Q: Which surface of the target does the binder cover?

A: The target is a PPM-type phosphatase domain-containing protein from Bacteroidota. The binder, a 77-residue minibinder, lays its strands over a largely hydrophobic patch of helices and loops, and reaches an acidic site with a loop of its own. All structures and outcomes here are predictions, with no measurements behind them.

Q: Here is the target sequence: MEVKQLTGTGKRESNQDFIYMDRLESGTSFFLIADGMGGYKKGDEAARIVTENIFTFLNFVENINEQNIQKAVQKANLAIKQFNNKNNIKSGATIGGIIVEENTVHVFWVGDVMIYQINKENVLFQTKSHTLVNSLLESESIKEEKSLERYKHIVTRSISGKASESSIGYQSIQFSEDDSFIICSDGVHNTVSVEQILEYIKKRNGLQELKSQFLKEAQDNYSIITIGF

The starting binder, our first incumbent, is: SLTLPEILADASRAAAALKAEYPGPTTFTFPIRDKEGRRSVIIVVVYDTDDGKRLFFFIVADEDGNVSVLRFEFDLN

Modelled complex:
Amino acid sequence: MEVKQLTGTGKRESNQDFIYMDRLESGTSFFLIADGMGGYKKGDEAARIVTENIFTFLNFVENINEQNIQKAVQKANLAIKQFNNKNNIKSGATIGGIIVEENTVHVFWVGDVMIYQINKENVLFQTKSHTLVNSLLESESIKEEKSLERYKHIVTRSISGKASESSIGYQSIQFSEDDSFIICSDGVHNTVSVEQILEYIKKRNGLQELKSQFLKEAQDNYSIITIGF
Amino acid sequence: SLTLPEILADASRAAAALKAEYPGPTTFTFPIRDKEGRRSVIIVVVYDTDDGKRLFFFIVADEDGNVSVLRFEFDLN
Repeated sequence: MEVKQLTGTGKRESNQDFIYMDRLESGTSFFLIADGMGGYKKGDEAARIVTENIFTFLNFVENINEQNIQKAVQKANLAIKQFNNKNNIKSGATIGGIIVEENTVHVFWVGDVMIYQINKENVLFQTKSHTLVNSLLESESIKEEKSLERYKHIVTRSISGKASESSIGYQSIQFSEDDSFIICSDGVHNTVSVEQILEYIKKRNGLQELKSQFLKEAQDNYSIITIGF
Repeated sequence: SLTLPEILADASRAAAALKAEYPGPTTFTFPIRDKEGRRSVIIVVVYDTDDGKRLFFFIVADEDGNVSVLRFEFDLN
């Protein structure tokens, strides 16, 4: 398993994205990006709180499945509620993560952290972000994203202390040894296309070239994880 | 600043007149946050006209008690 990562602040004052990679006690691999929100430094701390509560909860479950991942997210949601109340603040995070078992990847997300399954140069799966525009597309209220282009970045779910706002997206994926996965925050997928990411990551120095482009062009915090089997 | 239930109540009151005016509209409600954690509620009211157009009303209520209504119109294809 080959894992690469890149994170940076962009044009913001601080990086409120958090990358976490570890093994659960079962030996399965856990990868997550949390995109924090809140005033200066509070989003950074919210992202860490969310991540730590999800990871630690999942160490105590017998099985990795949609229900237990949703429970982990609800545990994190409660922790954020307590953090916000104790400090009289408004903070939270969006997340995207994968958990790798023998031949199954569990994909989960809340908000607009994107996850892609790649085979060679083909996108086999990508998450549908929890956004206003995607909700309207799913209900067939609009036919294409550009009808409401100005509003495409409005995120409709997060881990912010309200359980009703943190329902997960989830997909269980059978994968092959030629597959790779990409997890990225909105600073990445608003700056480069997935096709551009694929061109960079197949090169020996591709991650450094991608970093150079983000240093020039990224307006927001940017974080990416690439996982190759 | 207003709580989420108060913001939702503001948005819902503004939506009520629209829902009564347009027979059978579809509505969606989205509590949202910005990067500073500030909360708003967006209610989207969707109505199809008899002449083949789709109206969208975005009712946006925020923590400061502001409520605005934005109107969009698209042709159905």

How does the candidate D34L/E36F fare?

A: The binder's Asp34 only grazes target Met37, and its loop residue Glu36 brushes target Gly38, Gly39 and Lys90. The pair is predicted to be strongly deleterious. No reliable bound arrangement emerges, so contacts cannot explain the result or single out either mutation.

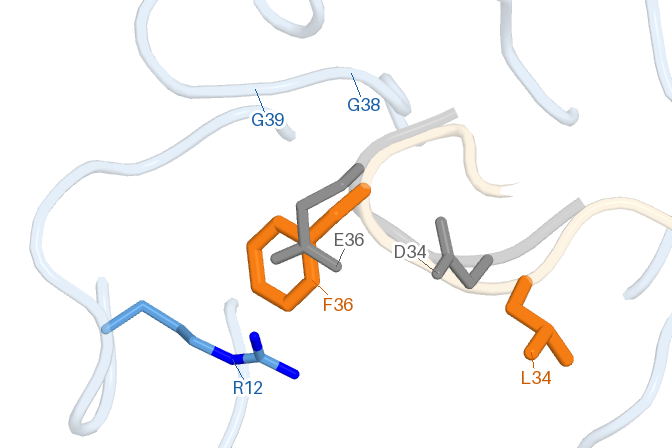
D34L/E36F near target Arg12, Gly38 and Gly39, with old side chains gray, new ones orange and target residues blue. These views use one predicted model apiece and draw its polar contacts as dashes; the description keeps to bonds found in a majority of the models.

Q: What about L70D?

A: Leu70, on the binder's fourth strand, rests against target Tyr151. This candidate comes out ahead in the prediction and becomes the incumbent. Asp70 forms a salt bridge with target Arg150 and a hydrogen bond to Tyr151, so a carboxylate probably uses polar partners that leucine cannot.

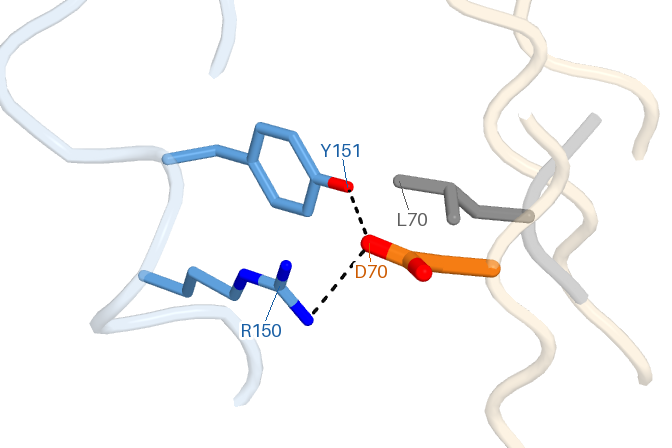
L70D beside target Arg150 and Tyr151.

Q: And adding L4F/E36D?

A: Leu4, in the binder's helix, lightly touches target Lys162, while Glu36 shares a backbone hydrogen bond with target Gly39. The pair is predicted to be neutral, and the incumbent stays. Phe4 remains marginal, Asp36 only skims its neighbors, and binder Pro31 gains contact with target Glu165. These small changes may offset one another.

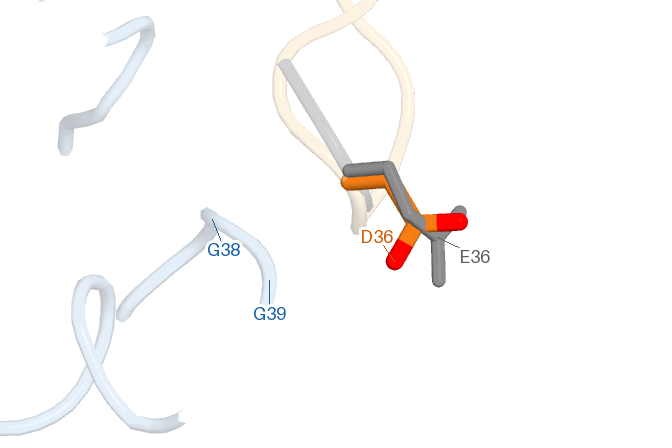
E36D beside target Gly38 and Gly39.

Q: What does R33K do?

A: Arg33, on the binder's first strand, lies against target Met37 and Ser160. Lysine underperforms in silico and is dropped. It keeps those contacts and adds a hydrogen bond to the Ser160 backbone, so the contacts do not explain the decline.

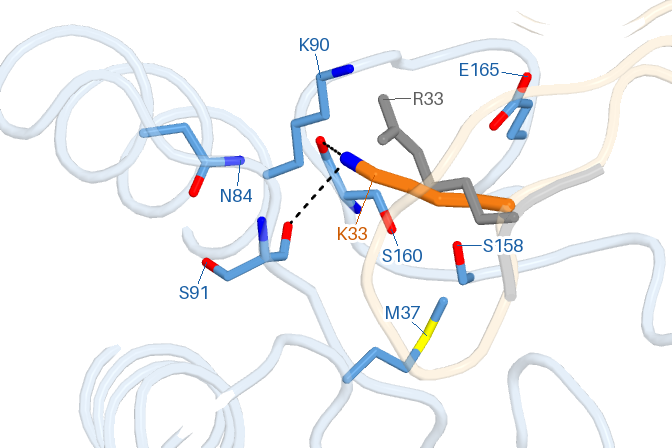
R33K among target Met37, Lys90, Ser160 and Glu165.

Q: And R33L?

A: It replaces the same arginine against target Met37 and Ser160. Leucine is predicted to be beneficial and joins L70D in the incumbent. Leu33 keeps the Met37 contact. Nearby, binder Pro31 meets target Glu165, binder Ile32 reaches target Thr156, and binder Glu36 forms a salt bridge with target Arg12. An uncharged, hydrophobic side chain may suit the methionine better than either basic residue, letting the strand settle.

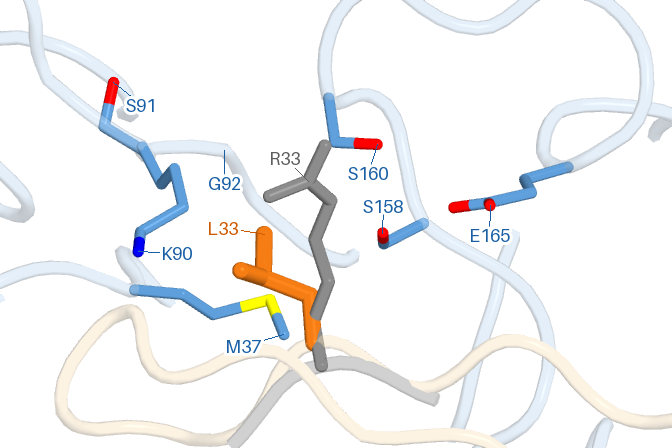
R33L among target Met37, Lys90, Ser160 and Glu165.

Q: How does E36D do alone?

A: Glu36 now pairs with target Arg12 and bonds through its backbone to target Gly39. The prediction shows no real change, so glutamate stays. Aspartate preserves both interactions, suggesting that either length of acid fits.

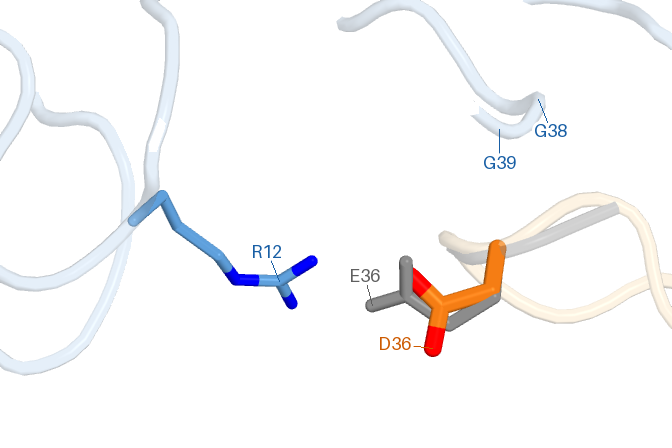
E36D with target Arg12, Gly38 and Gly39.

Q: What happens with F30E?

A: Phe30, on the first strand, nestles against target Leu132, Ser135 and Thr156. This candidate is far less likely to bind, by the model. Glu30 sits near the like charge of target Glu165. Binder Phe28 also loses target Leu136 and Ser139, and binder Leu4 loses target Lys162. Lost aromatic packing is the likely cause, perhaps compounded by repulsion.

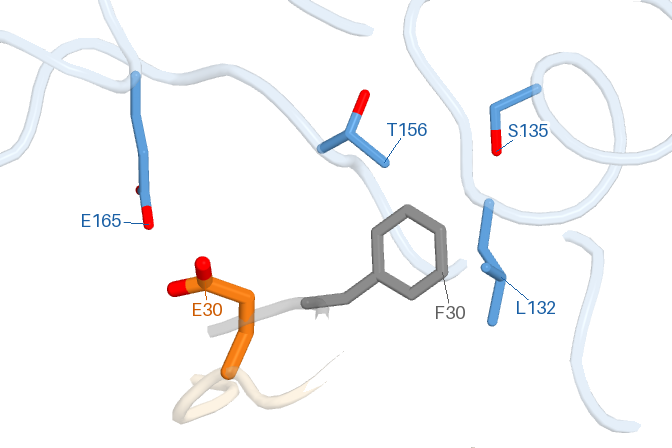
F30E with target Leu132, Ser135, Thr156 and Glu165.

Q: What about R54H?

A: Arg54, on the third strand, leans on target Ser141 and hydrogen-bonds to the backbone there and at Glu140. Histidine is expected to hurt and is not kept. It hardly reaches Ser141, and although binder Phe28 gains contact there, binder Val44 loses target Leu132. Histidine is probably too short to reproduce arginine's bonds.

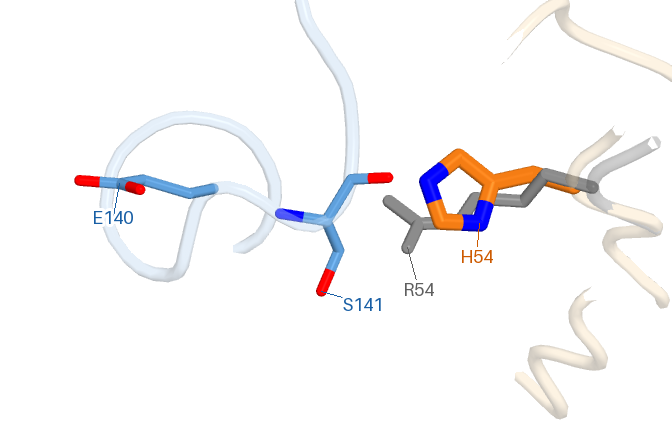
R54H beside target Glu140 and Ser141.

Q: How does I32T/R39P compare?

A: Ile32, on the first strand, touches target Ile154 and Thr156. Arg39, on the second, contacts target Lys90, hydrogen-bonds to Ser160 and forms a salt bridge with Glu165. The candidate comes out far behind in the prediction. Thr32 keeps Ile154 and bonds to the target's Val155 backbone, while Pro39 retains only Lys90. Binder Pro31, Leu33 and Lys35 also lose contacts. Reduced hydrophobic packing, the missing charge or a proline-distorted strand could each contribute.

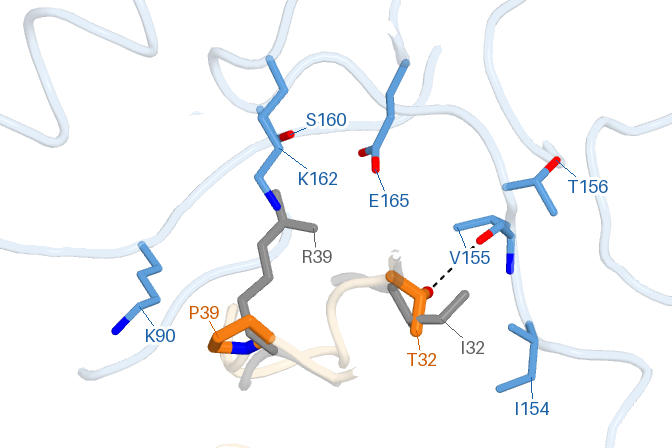
I32T/R39P with target Lys90, Ile154, Val155, Thr156, Ser160 and Glu165.

Q: And F72Y?

A: Phe72, on the fourth strand, sits against target Leu148 and Tyr151. Tyrosine performs about level with the incumbent in silico and is not adopted. Its ring has the same partners, and the hydroxyl apparently adds little.

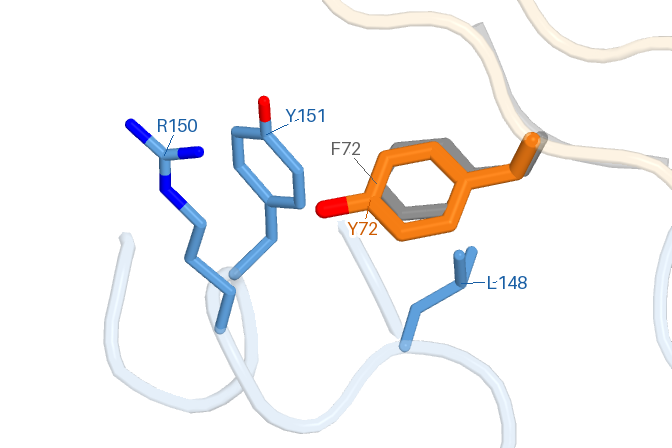
F72Y near target Leu148, Arg150 and Tyr151.

Q: What does F30M do?

A: It removes the ring that contacts target Leu132, Ser135 and Thr156. The mutation is predicted to be highly deleterious. Met30 holds only Thr156, and binder Phe28 and Leu4 again lose contacts. Since methionine is uncharged and hydrophobic, this site seems to need phenylalanine's bulk and shape.

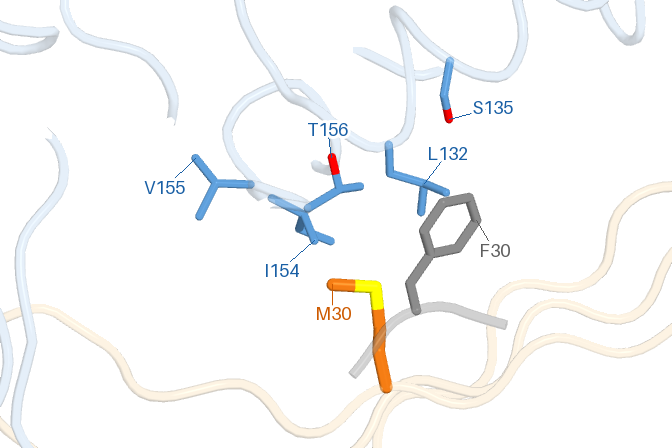
F30M among target Leu132, Ser135, Ile154, Val155 and Thr156.

Q: What about I32R/K35M?

A: Ile32 lies on target Ile154 and Thr156. The binder's loop residue Lys35 forms salt bridges with target Asp35, Asp186 and Asp220, plus a backbone bond with Gly38. This candidate underperforms by a wide margin in silico. Arg32 merely brushes target Ile154 and Val155. Met35 keeps the backbone bond and touches target Met37, but the salt bridges vanish. Both removing a charge from an acidic site and adding one to a hydrophobic patch are plausible causes.

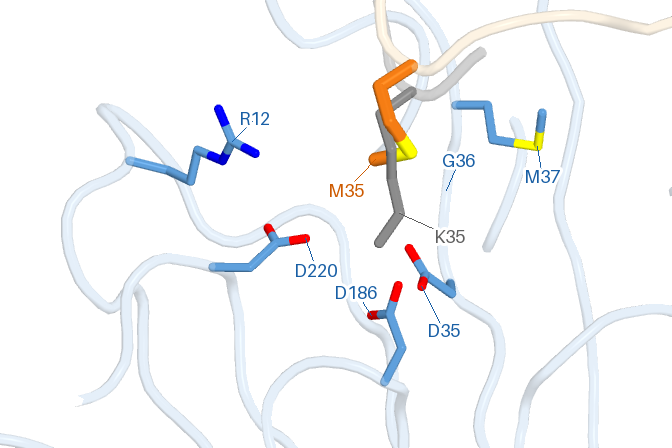
K35M among target Asp35, Met37, Asp186 and Asp220.

Q: And R39K/E63Q?

A: Arg39 engages target Lys90, Ser160 and Glu165, and the binder's loop residue Glu63 forms a salt bridge with Lys90. Together the mutations are expected to hurt greatly. Neither new residue holds a lasting target contact, and binder Leu4 and Phe28 lose partners while Leu33 and Lys35 gain others. The original charge pairs may help position the binder, though their separate effects are unresolved.

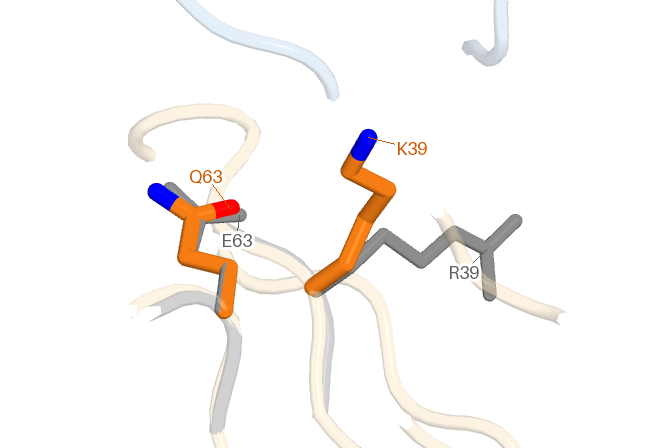
R39K/E63Q, with the old binder laid onto the new pose and no target residue close enough to draw.

Q: How does F56L/F58I fare?

A: Both positions lie on the third strand. Phe56 touches target Ser141 and Ile142, and Phe58 touches target Leu132, Leu136, Leu148 and Tyr151. The candidate outperforms the incumbent in silico and replaces it. Leu56 keeps Ser141, Ile58 keeps Leu148 and Tyr151, and binder Phe74 trades target Leu148 for Ile142. Smaller hydrophobic residues may let the sheet sit more comfortably, but the reduced contacts do not explain the gain, and neither mutation can take sole credit.

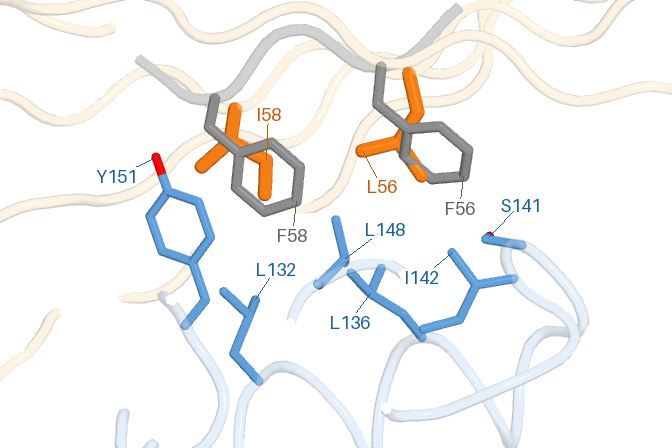
F56L/F58I with target Leu132, Leu136, Ser141, Ile142, Leu148 and Tyr151.

Q: What happens with F30P/R54I?

A: Phe30 rests on target Leu132, Ser135 and Thr156, while Arg54 bonds to the target backbone at Glu140 and Ser141. By the model, this candidate is much less likely to bind. Pro30 touches target Glu165 instead, Ile54 has no stable partner, and binder Phe28 and Leu4 lose contacts. Both mutations probably contribute, given the single replacements at these positions.

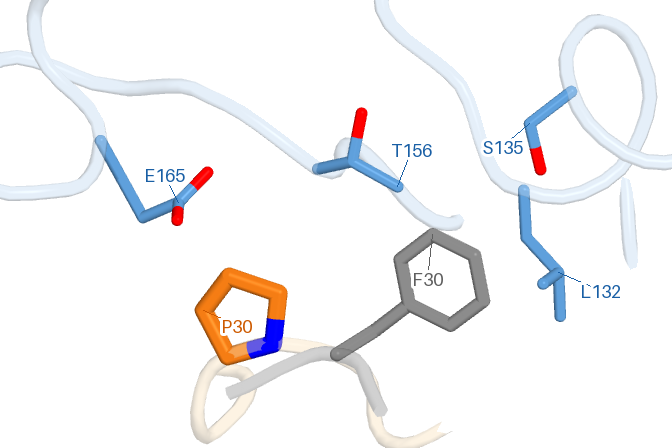
F30P with target Leu132, Ser135, Thr156 and Glu165.

Q: And P31N?

A: Pro31, on the first strand, contacts target Glu165. Asparagine is predicted to be neutral, so proline stays. Asn31 makes the same contact, which apparently does not require proline's ring.

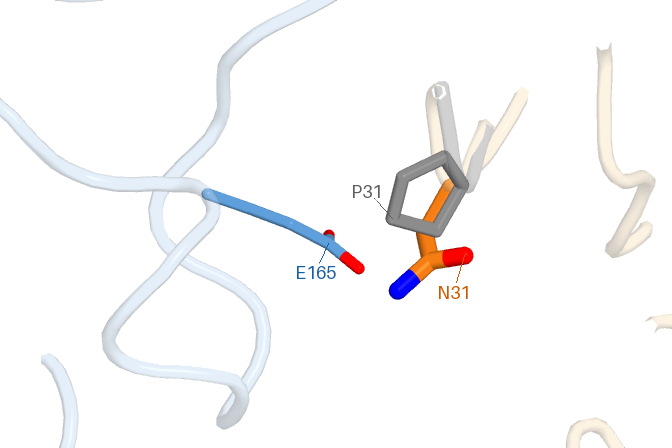
P31N beside target Glu165.

Q: What about L4E/D70E?

A: Leu4 touches target Lys162, and Asp70 bonds with target Arg150 and Tyr151. The pair comes out about even in the prediction, leaving the incumbent in place. Glu4 forms a salt bridge with Lys162, while Glu70 keeps aspartate's bonds and also lies against Arg150. Either acid seems to serve at position 70, and the new bridge may only compensate for leucine's packing.

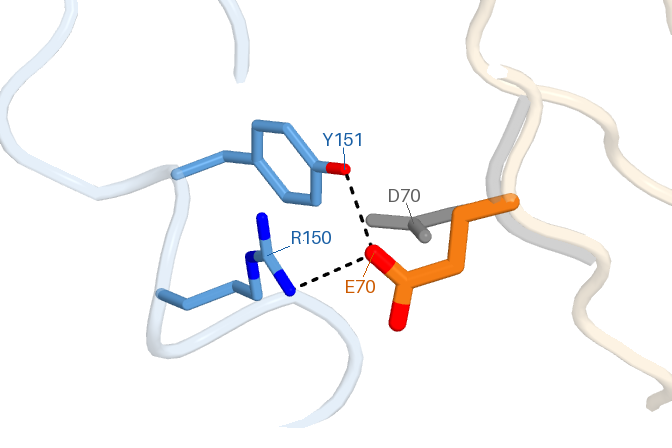
D70E beside target Arg150 and Tyr151.

Q: How does E36D fare on this incumbent?

A: Glu36 still has its salt bridge to target Arg12 and backbone bond to target Gly39. The mutation is expected neither to help nor to hurt, and is left out. Asp36 retains both, again suggesting that length matters little here.

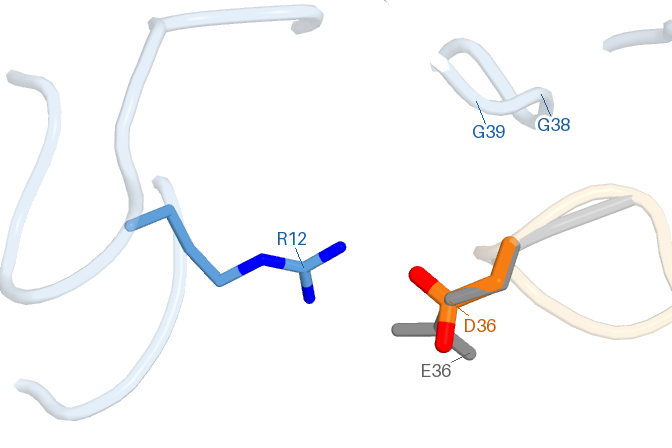
E36D near target Arg12, Gly38 and Gly39.

Q: Which design is best overall?

A: The incumbent carrying R33L/F56L/F58I/L70D. It far outperforms the start in silico, and its interface is predicted with confidence. Its sequence is: SLTLPEILADASRAAAALKAEYPGPTTFTFPILDKEGRRSVIIVVVYDTDDGKRLLFIIVADEDGNVSVDRFEFDLN

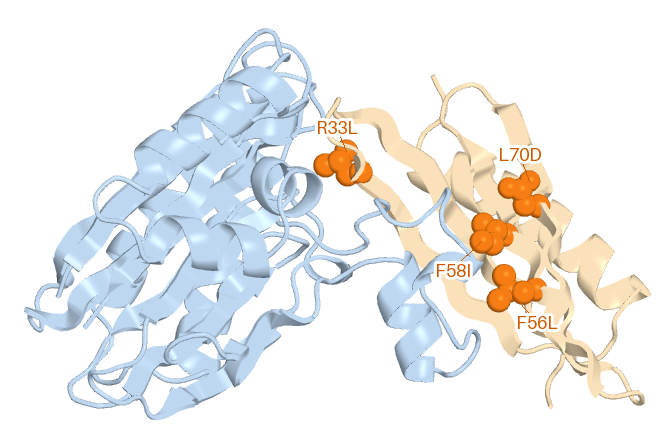
The whole final complex, with the target pale blue, the binder pale orange and side chains that differ from the start as orange spheres.

Q: What does this target want from a binder?

A: The predictions favor a hydrophobic sheet face held by well-placed charges. On that face, they favor phenylalanine at binder position 30 against target Leu132, Ser135 and Thr156, flanked by Phe28 and Ile32, with leucine at 33 against target Met37. Leucine at 56 and isoleucine at 58 are preferred as a pair over phenylalanines, and position 72 accepts phenylalanine or tyrosine.

Among the charges, they favor an acid at 70 for target Arg150 and Tyr151, and arginine at 54 to reach the target backbone. They also support keeping binder Lys35 at the target's aspartate cluster, Arg39 by target Glu165 and Glu63 by target Lys90, although that evidence comes only from paired mutations. Either acid serves at 36, and positions 4 and 31 tolerate the changes tried.

The predictions argue against replacing Phe30, shortening Arg54, placing lysine at 33, or making positions 34 and 36 hydrophobic together. They also caution against judging by contacts alone, since an added bond or a larger side chain does not always improve predicted binding.